Nanobody variants against the bacterial ribosomal silencing factor RsfS

Target, RsfS: MPRRPASLDVVHSAALAAHSKKARDPVALDLRDLKGVADYFFICSASSEVQVKAVAEAIEDKLRSLGARPWHVEGREGRRWVLLDYVDVVVHVFHEKTREYYMLDRLWGDARSVDLGLDDAD

Starting nanobody, numbered sequentially along the chain: QWQLVESGGGLVQAGGSLRLSCTASGFTSRNSLAGWYRQTAGNEREWVAFIIGLRILLYADSVKGRFTISRDNAKNTVYLQMNSLKPEDTAVYYCATGSPDYPEGLSWGQGTPVTVSS

Co-folded model of the target and the binder:
């Protein structure tokens, strides 16, 4: 039995959990060609601090059910940017105003994005 | 009042080295993102290197293998070790930092000029 899910499966599971809590503007960035130490970033937004908390907890709960635990967590107290470090995947849950300031996805705007398969219609 | 202070800039010959430092003053903070940008006259600031969280190190292609970013969270200090400097590295270098626990976005220093002569 694998002790840890594959990094792409972690990304897709994080995306589904975030979607279940109505997270906005999800992006997964493929970093495997960069000098980072992670395979992927998953980035999404929430419109309130309460929603940031709910999204981050949903992601953590989903990944725990798959046998993954974060190596490091930051930002829980502020609820404006929660960073969940799963080693090969780093999850960023932002309050939408904070995301604009840090511009993480704009810095890697030319990086290859991962198709998340989410449909926001209706 | 919370401020960033850069130091370590100056004039150096091509091939030389400098170590830039950036220290938060006024508060102790934990930073999820810290990094360095640089700016030449008439151009936008460009990112140079970041630390995200404890271990994610990212470098612009133009500095890979020559620059090393590091941080000492006990001292609220971020370093940029710049080796094998080239004239095209001439710029004002700006430290930037952000912390989820202080959600106002990136904080910027005033910049430290670096001039690399041939």
């Amino acid at each position: 039995m694998p002790r840890r899910p594959a990094s792409l499966d972690v990304v897709h599971s994080a995306a589904l959990a975030a979607h279940s809590k109505k997270a906005r503007d999800p992006v997964a960035l493929d970093l495997r060609d960069l000098k980072g130490v992670a395979d992927y970033f998953f980035i999404c937004s929430a419109s309130s601090e309460v929603q940031v908390k709910a999204v981050a907890e949903a992601i953590e709960d989903k990944l725990r059910s798959l046998g993954a635990r974060p190596w490091h967590v930051e930002g829980r107290e502020g609820r404006r940017w929660v960073l969940l470090d799963y080693v090969d995947v780093v999850v960023h849950v932002f309050h939408e105003k904070t995301r604009e300031y840090y511009m993480l996805d704009r810095l890697w705007g030319d990086a290859r994005s991962v198709d998340l398969g989410l449909d926001d219609a209706d | 009042q919370w401020q960033l202070v850069e130091s370590g800039g100056g004039l150096v010959q091509a091939g030389g080295s400098l170590r830039l430092s950036c220290t938060a003053s006024g508060f102790t903070s934990r930073n999820s993102l810290a990094g360095w940008y640089r700016q030449t006259a008439g151009n936008e600031r460009e990112w140079v290197a970041f630390i995200i969280g404890l271990r994610i190190l990212l470098y612009a292609d133009s500095v890979k293998g020559r620059f090393t970013i590091s941080r000492d969270n006990a001292k609220n200090t971020v370093y940029l070790q710049m080796n094998s400097l080239k004239p095209e590295d001439t710029a004002v270098y700006y430290c930037a930092t952000g912390s989820p626990d202080y959600p106002e976005g990136l904080s910027w220093g005033q910049g430290t000029p670096v001039t690399v002569s041939s």

All structures and outcomes described here are predictions from a structural model, plausible but not verified by experiment.

Round 1 tested Arg55Asn in CDR2 of the starting nanobody, which served as the first reference. The model could not place this design reliably on RsfS, so Arg55 had no contacts that could be assigned. Predicted affinity stayed about the same. The variant's placement was also uncertain, and the starting design remained the reference.

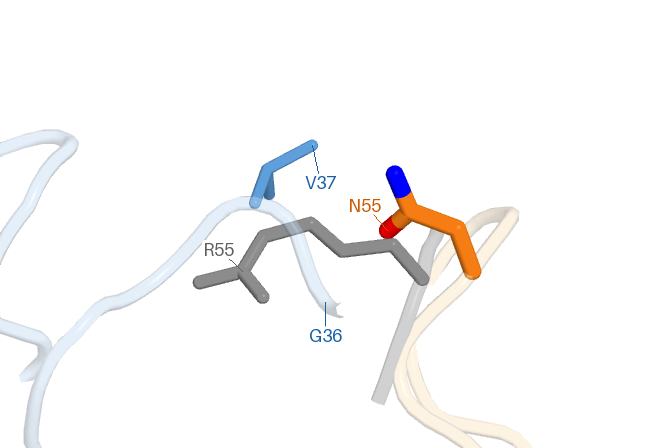
Arg55Asn near target Gly36 and Val37, with the old binder overlaid on the new pose, the old side chain in gray, the new one in orange and target residues in blue. Only one of the repeated predictions is pictured each time, with dashes for its possible hydrogen bonds; the text counts only contacts that most of the models share.

Round 2 put a large aromatic side chain at the same position with Arg55Trp, again with no known partners for the arginine. There was no appreciable change in predicted affinity. The binding mode was still unresolved, so the comparison said little about what this position needed.

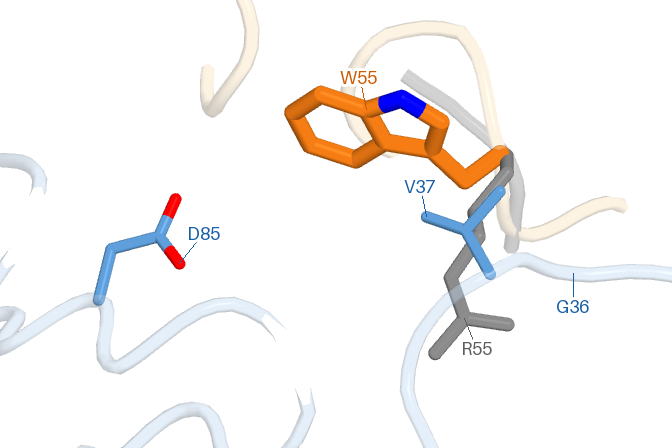
Arg55Trp with target Gly36, Val37 and Asp85, the old binder superimposed on the new pose.

In round 3, Glu104Asn removed a negative charge from CDR3, at a residue whose contacts were likewise undefined. Predicted affinity held level. The model again failed to settle on an arrangement for the two proteins, and the mutation was dropped.

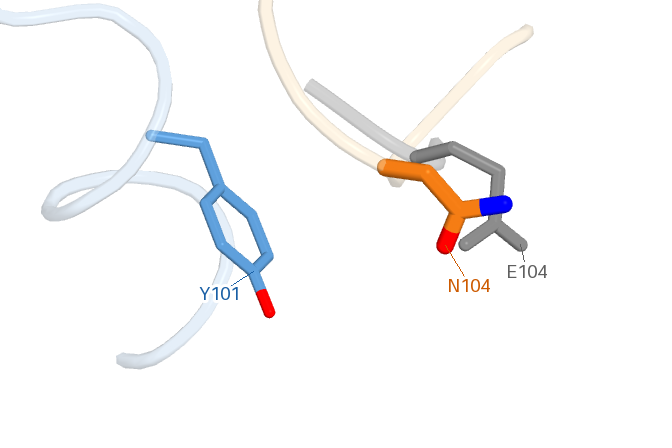
Glu104Asn shown with Tyr101 of the target.

Round 4 introduced Pro103Asp in CDR3, where the proline had no dependable contacts. Predicted affinity increased, and the variant became the reference. The nanobody now took up a defined position, with Asp103 lying against target Arg80 and forming a salt bridge to it. Either the charge pairing or the release of proline's backbone constraint could have helped the loop fit.

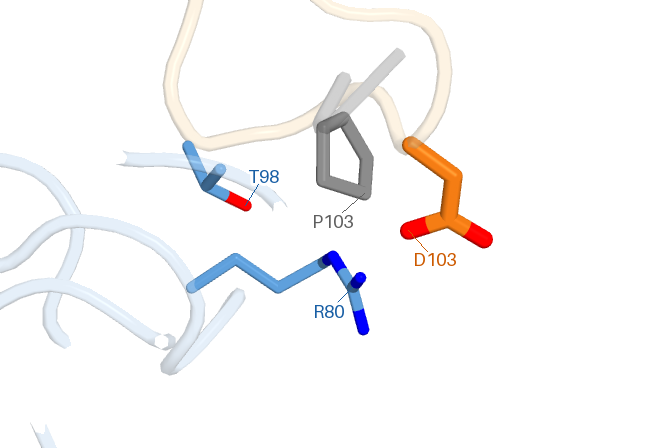
Pro103Asp shown with target Arg80 and Thr98.

Round 5 tried Asp103Asn, exchanging the salt-bridge partner of target Arg80 for a neutral residue of similar shape. This left predicted affinity essentially unchanged. Asn103 still rested against Arg80, although the salt bridge was gone, as was a hydrogen bond from binder Ser32 to target Glu74. The previous gain therefore probably owed more to packing or to losing the proline than to charge. Asp103 was retained.

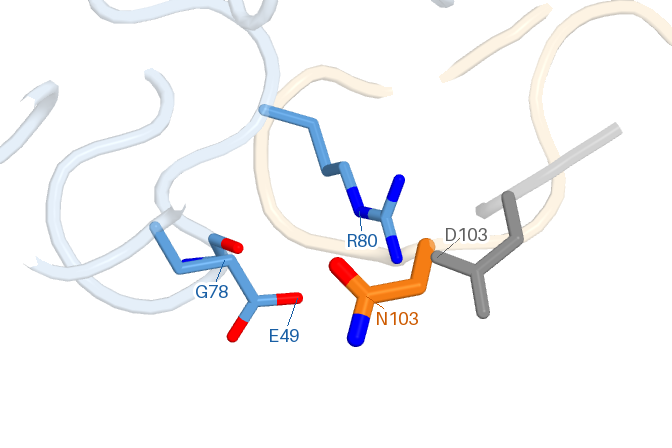
Asp103Asn with the target's Glu49, Gly78 and Arg80.

Round 6 changed another CDR3 proline with Pro100Ala. Pro100 had sat against target Gly75 and Trp81. The result was an increase in predicted affinity, and Ala100 joined Asp103 in the reference. Alanine kept the Trp81 contact and gave up the one with Gly75, so the contacts did not explain the gain. A less constrained loop may have settled more comfortably on the target.

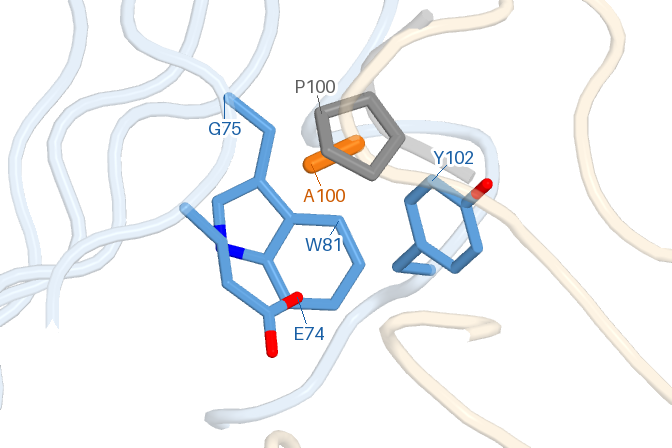
Pro100Ala among target Glu74, Gly75, Trp81 and Tyr102.

In round 7, Leu54Gly removed a CDR2 side chain that had packed against Trp71 and His72 on a target strand. Predicted affinity decreased. Glycine made no lasting contact, and binder Leu58 also lost its packing with target Val37. The likely cost was the loss of buried nonpolar surface, perhaps compounded by a more flexible loop.

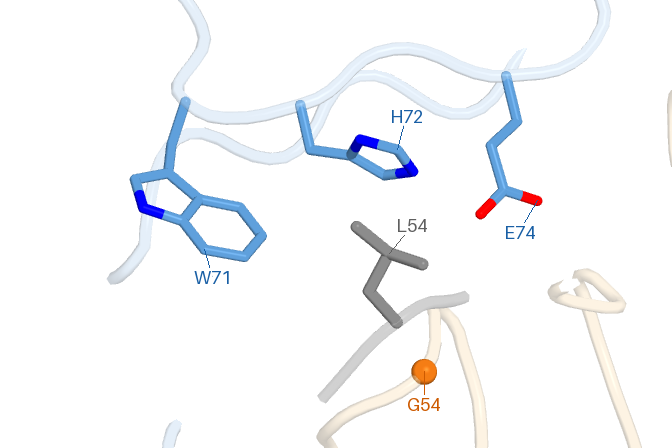
Leu54Gly beside target Trp71, His72 and Glu74.

Round 8 added a side chain at the neighboring position with Gly53Gln. The glycine had only grazed target Glu74 and Leu83. Predicted affinity decreased sharply, and the model could no longer position the nanobody with confidence. There may have been no room for glutamine so near the target's sheet, or the loop may have needed a backbone shape that glycine adopts most easily.

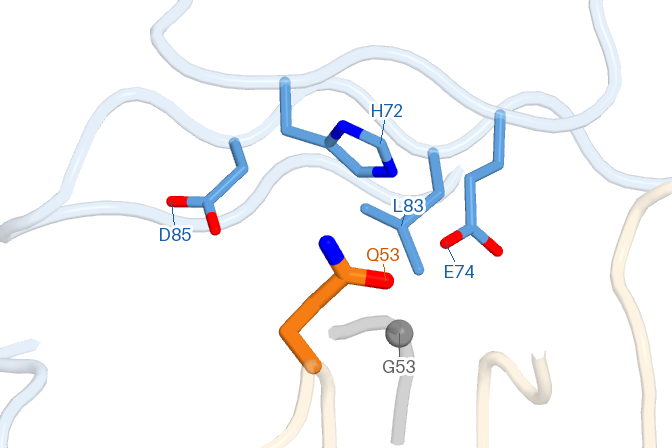
Gly53Gln with target His72, Glu74, Leu83 and Asp85.

Round 9 tested Leu33Glu in CDR1, where the leucine had leaned on target Trp81. A large decrease in predicted affinity followed, and the complex lost its defined arrangement. A carboxylate is costly to strip of water, which probably made it a poor substitute for leucine against an aromatic surface.

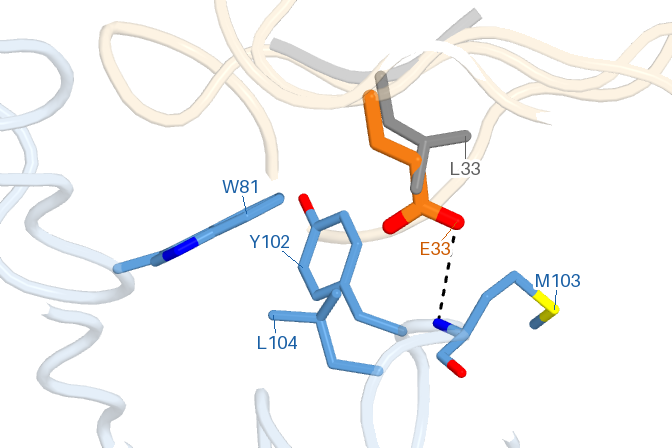
Leu33Glu with target Trp81, Tyr102, Met103 and Leu104.

Round 10 placed a glutamate in CDR3 with Gly105Glu, at a residue in light contact with Tyr101 and Tyr102 of a target helix. Predicted affinity was much as before. Glu105 only brushed Tyr101, while binder Asp103 came near the similarly charged target Glu49. Position 105 seemed exposed enough to accept a charged side chain without profiting from it, and the reference kept its glycine.

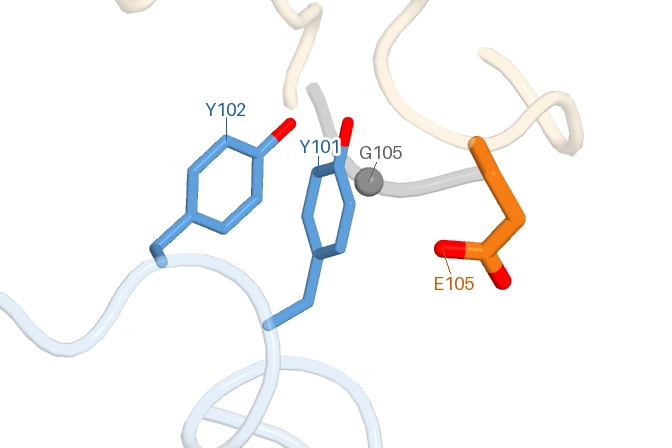
Gly105Glu alongside target Tyr101 and Tyr102.

In round 11, Glu104Phe replaced a glutamate that had made only glancing contact with target Tyr101. The mutation decreased predicted affinity. Phe104 found no stable partner on the target, and so small a change in contacts did not account for the result. The rigid ring may have disturbed the conformation of CDR3.

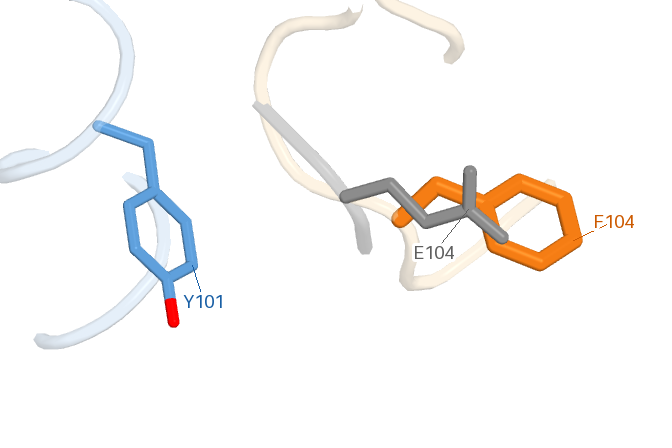
Glu104Phe shown with target Tyr101.

Round 12 tried Gly98Asp near the start of CDR3, where the glycine had lain just within reach of target Tyr102. Predicted affinity showed a steep decrease, and no reliable binding mode remained. As with Gly53, a residue with little direct contact appeared to matter, possibly because a charged side chain could not fit there or because the loop depended on glycine's flexibility.

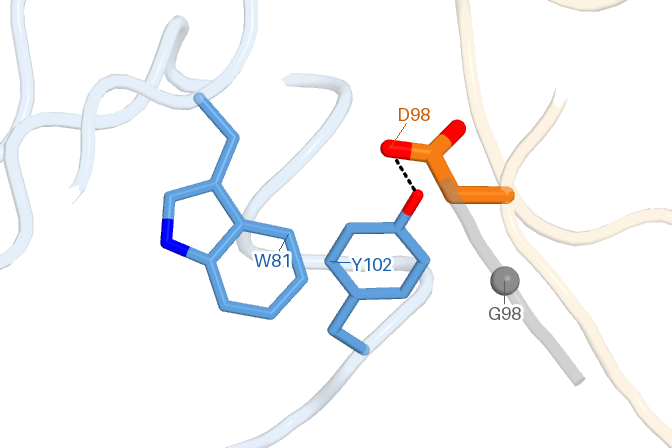
Gly98Asp with the target's Trp81 and Tyr102.

Round 13 returned to CDR2 with Leu58Tyr. The leucine had nestled against target Val37, Phe41 and Trp108. Predicted affinity decreased greatly. Tyrosine kept only the Trp108 contact, and binder Trp47 lost its packing against that residue while binder Ile52 gained it. This hydrophobic patch apparently suited a branched aliphatic side chain, and the longer, hydroxyl-tipped ring seemed to push the surrounding interface out of place.

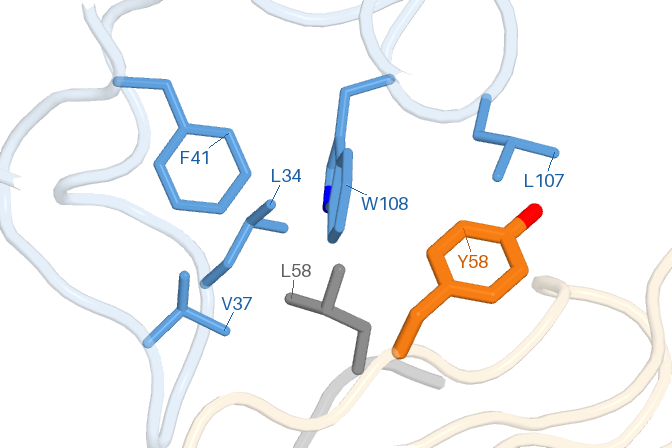
Leu58Tyr among target Leu34, Val37, Phe41, Leu107 and Trp108.

Round 14 tested Leu54Arg, again replacing the leucine that covered target Trp71 and His72. There was a decrease in predicted affinity, even though arginine preserved both contacts and added a hydrogen bond to His72. The contacts alone did not explain this. Together with the glycine variant, it suggested that the site preferred a compact nonpolar side chain, with partial burial of a charge perhaps costing more than the hydrogen bond returned.

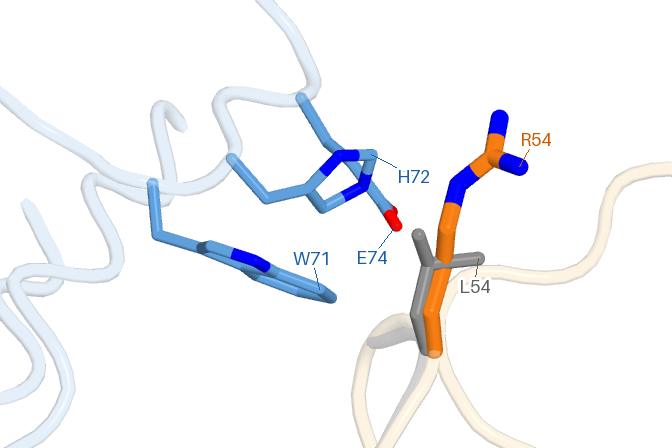
Leu54Arg next to target Trp71, His72 and Glu74.

In round 15, Glu104Leu put an aliphatic residue in place of the glutamate that skimmed target Tyr101. Predicted affinity hardly moved, and Glu104 stayed. Like phenylalanine, leucine made no persistent contact with the target. The penalty in round 11 was thus more likely tied to the ring's size or shape than to the loss of the negative charge.

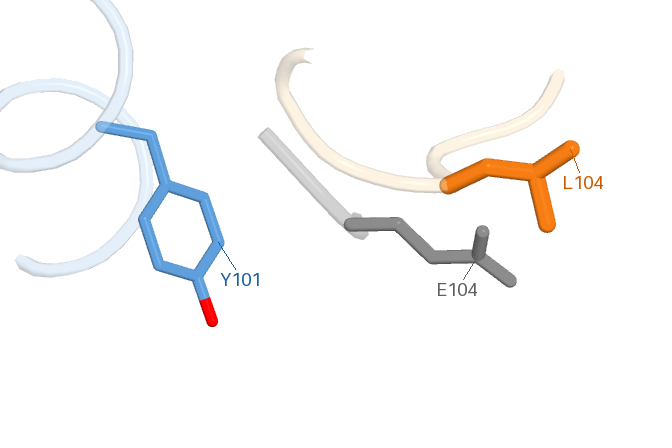
Glu104Leu shown with the target's Tyr101.

Round 16 introduced Asn31Ile in CDR1, where the asparagine had no consistent contact with RsfS. Predicted affinity increased substantially, and this variant, which also carried Ala100 and Asp103, became the reference. Ile31 made only a faint contact with target Glu74, too little to explain a change of that size. The effect may have been indirect, with the branched side chain steadying CDR1 and the neighboring residues that faced the target.

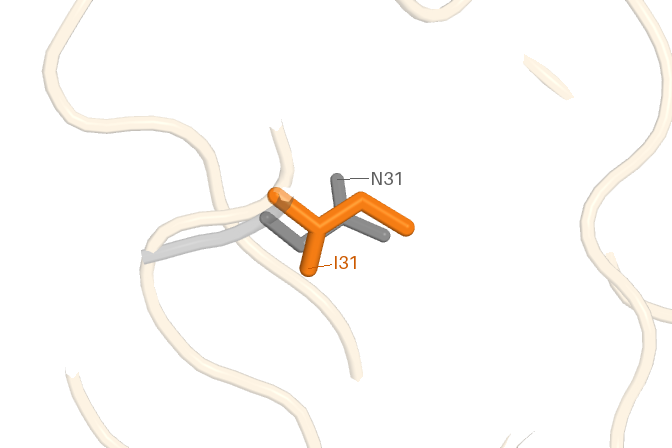
Asn31Ile, with no target residue near enough to be drawn.

Round 17 applied Arg55Trp to the current reference. Here Arg55 had formed hydrogen bonds to the backbone of target Val37 and Val87, lain against Trp71 and made a salt bridge with Asp85. Predicted affinity decreased by a wide margin. Tryptophan managed only a marginal contact with target Gly36, and binder Ile52 shifted from target Trp81 and Leu104 to Phe41. An indole presumably could not replace arginine's charge and multiple hydrogen-bond donors. The same mutation had been neutral in round 2, probably because that design had no settled interface to disrupt.

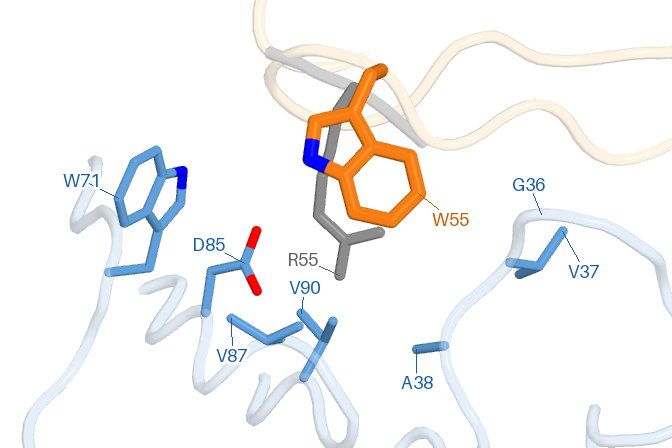
Arg55Trp with target Gly36, Val37, Ala38, Trp71, Asp85, Val87 and Val90.

The best design overall was the reference from round 16, combining Asn31Ile, Pro100Ala and Pro103Asp. Its predicted affinity was far higher than that of the starting nanobody, and its interface was modelled with confidence.

Its sequence was: QWQLVESGGGLVQAGGSLRLSCTASGFTSRISLAGWYRQTAGNEREWVAFIIGLRILLYADSVKGRFTISRDNAKNTVYLQMNSLKPEDTAVYYCATGSADYDEGLSWGQGTPVTVSS

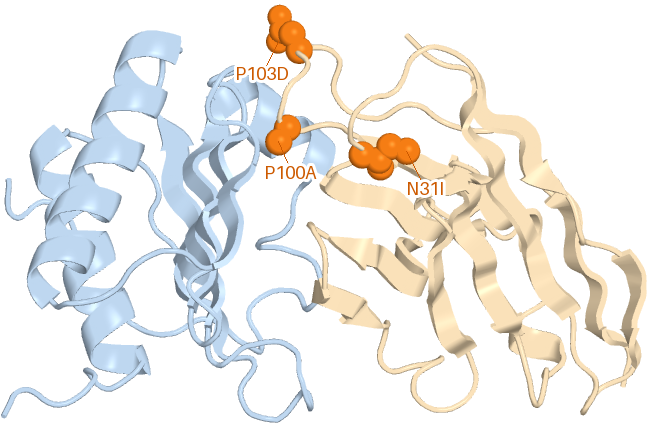
The whole final complex, with RsfS in pale blue, the nanobody in pale orange and the side chains that differ from the start as orange spheres.

Taken together, the predictions favored a binder that covered the hydrophobic face of the RsfS sheet and its adjoining loops with nonpolar side chains of the right size. Binder Leu33 met target Trp81 and Tyr102, binder Leu54 met target Trp71 and His72, and binder Leu58 met target Val37, Phe41 and Trp108. Leucine was preferred to every alternative tried at these positions. The binder's Trp47, Phe50, Ile52, Ile56 and Leu106 extended this surface in the model but were not varied.

Among the polar contacts, the predictions most clearly favored arginine at binder position 55, where it could reach target Asp85 and nearby backbone groups. Binder Arg30, Ser32 and Asp101, also not varied, added hydrogen bonds along target residues Val73 to Gly75. At binder position 103, aspartate and asparagine served about equally well against target Arg80. Isoleucine at 31 and alanine at 100 were preferred as well, probably for their effect on loop shape.

The changes to avoid, on these predictions, were a negative charge at binder position 33, glycine or arginine at 54, and bulky aromatic rings at 55, 58 or 104. Proline was disfavored at 100 and 103. Gly53 and Gly98 were best left alone despite their slight contacts, since the one substitution tried at each left the model without a defined complex.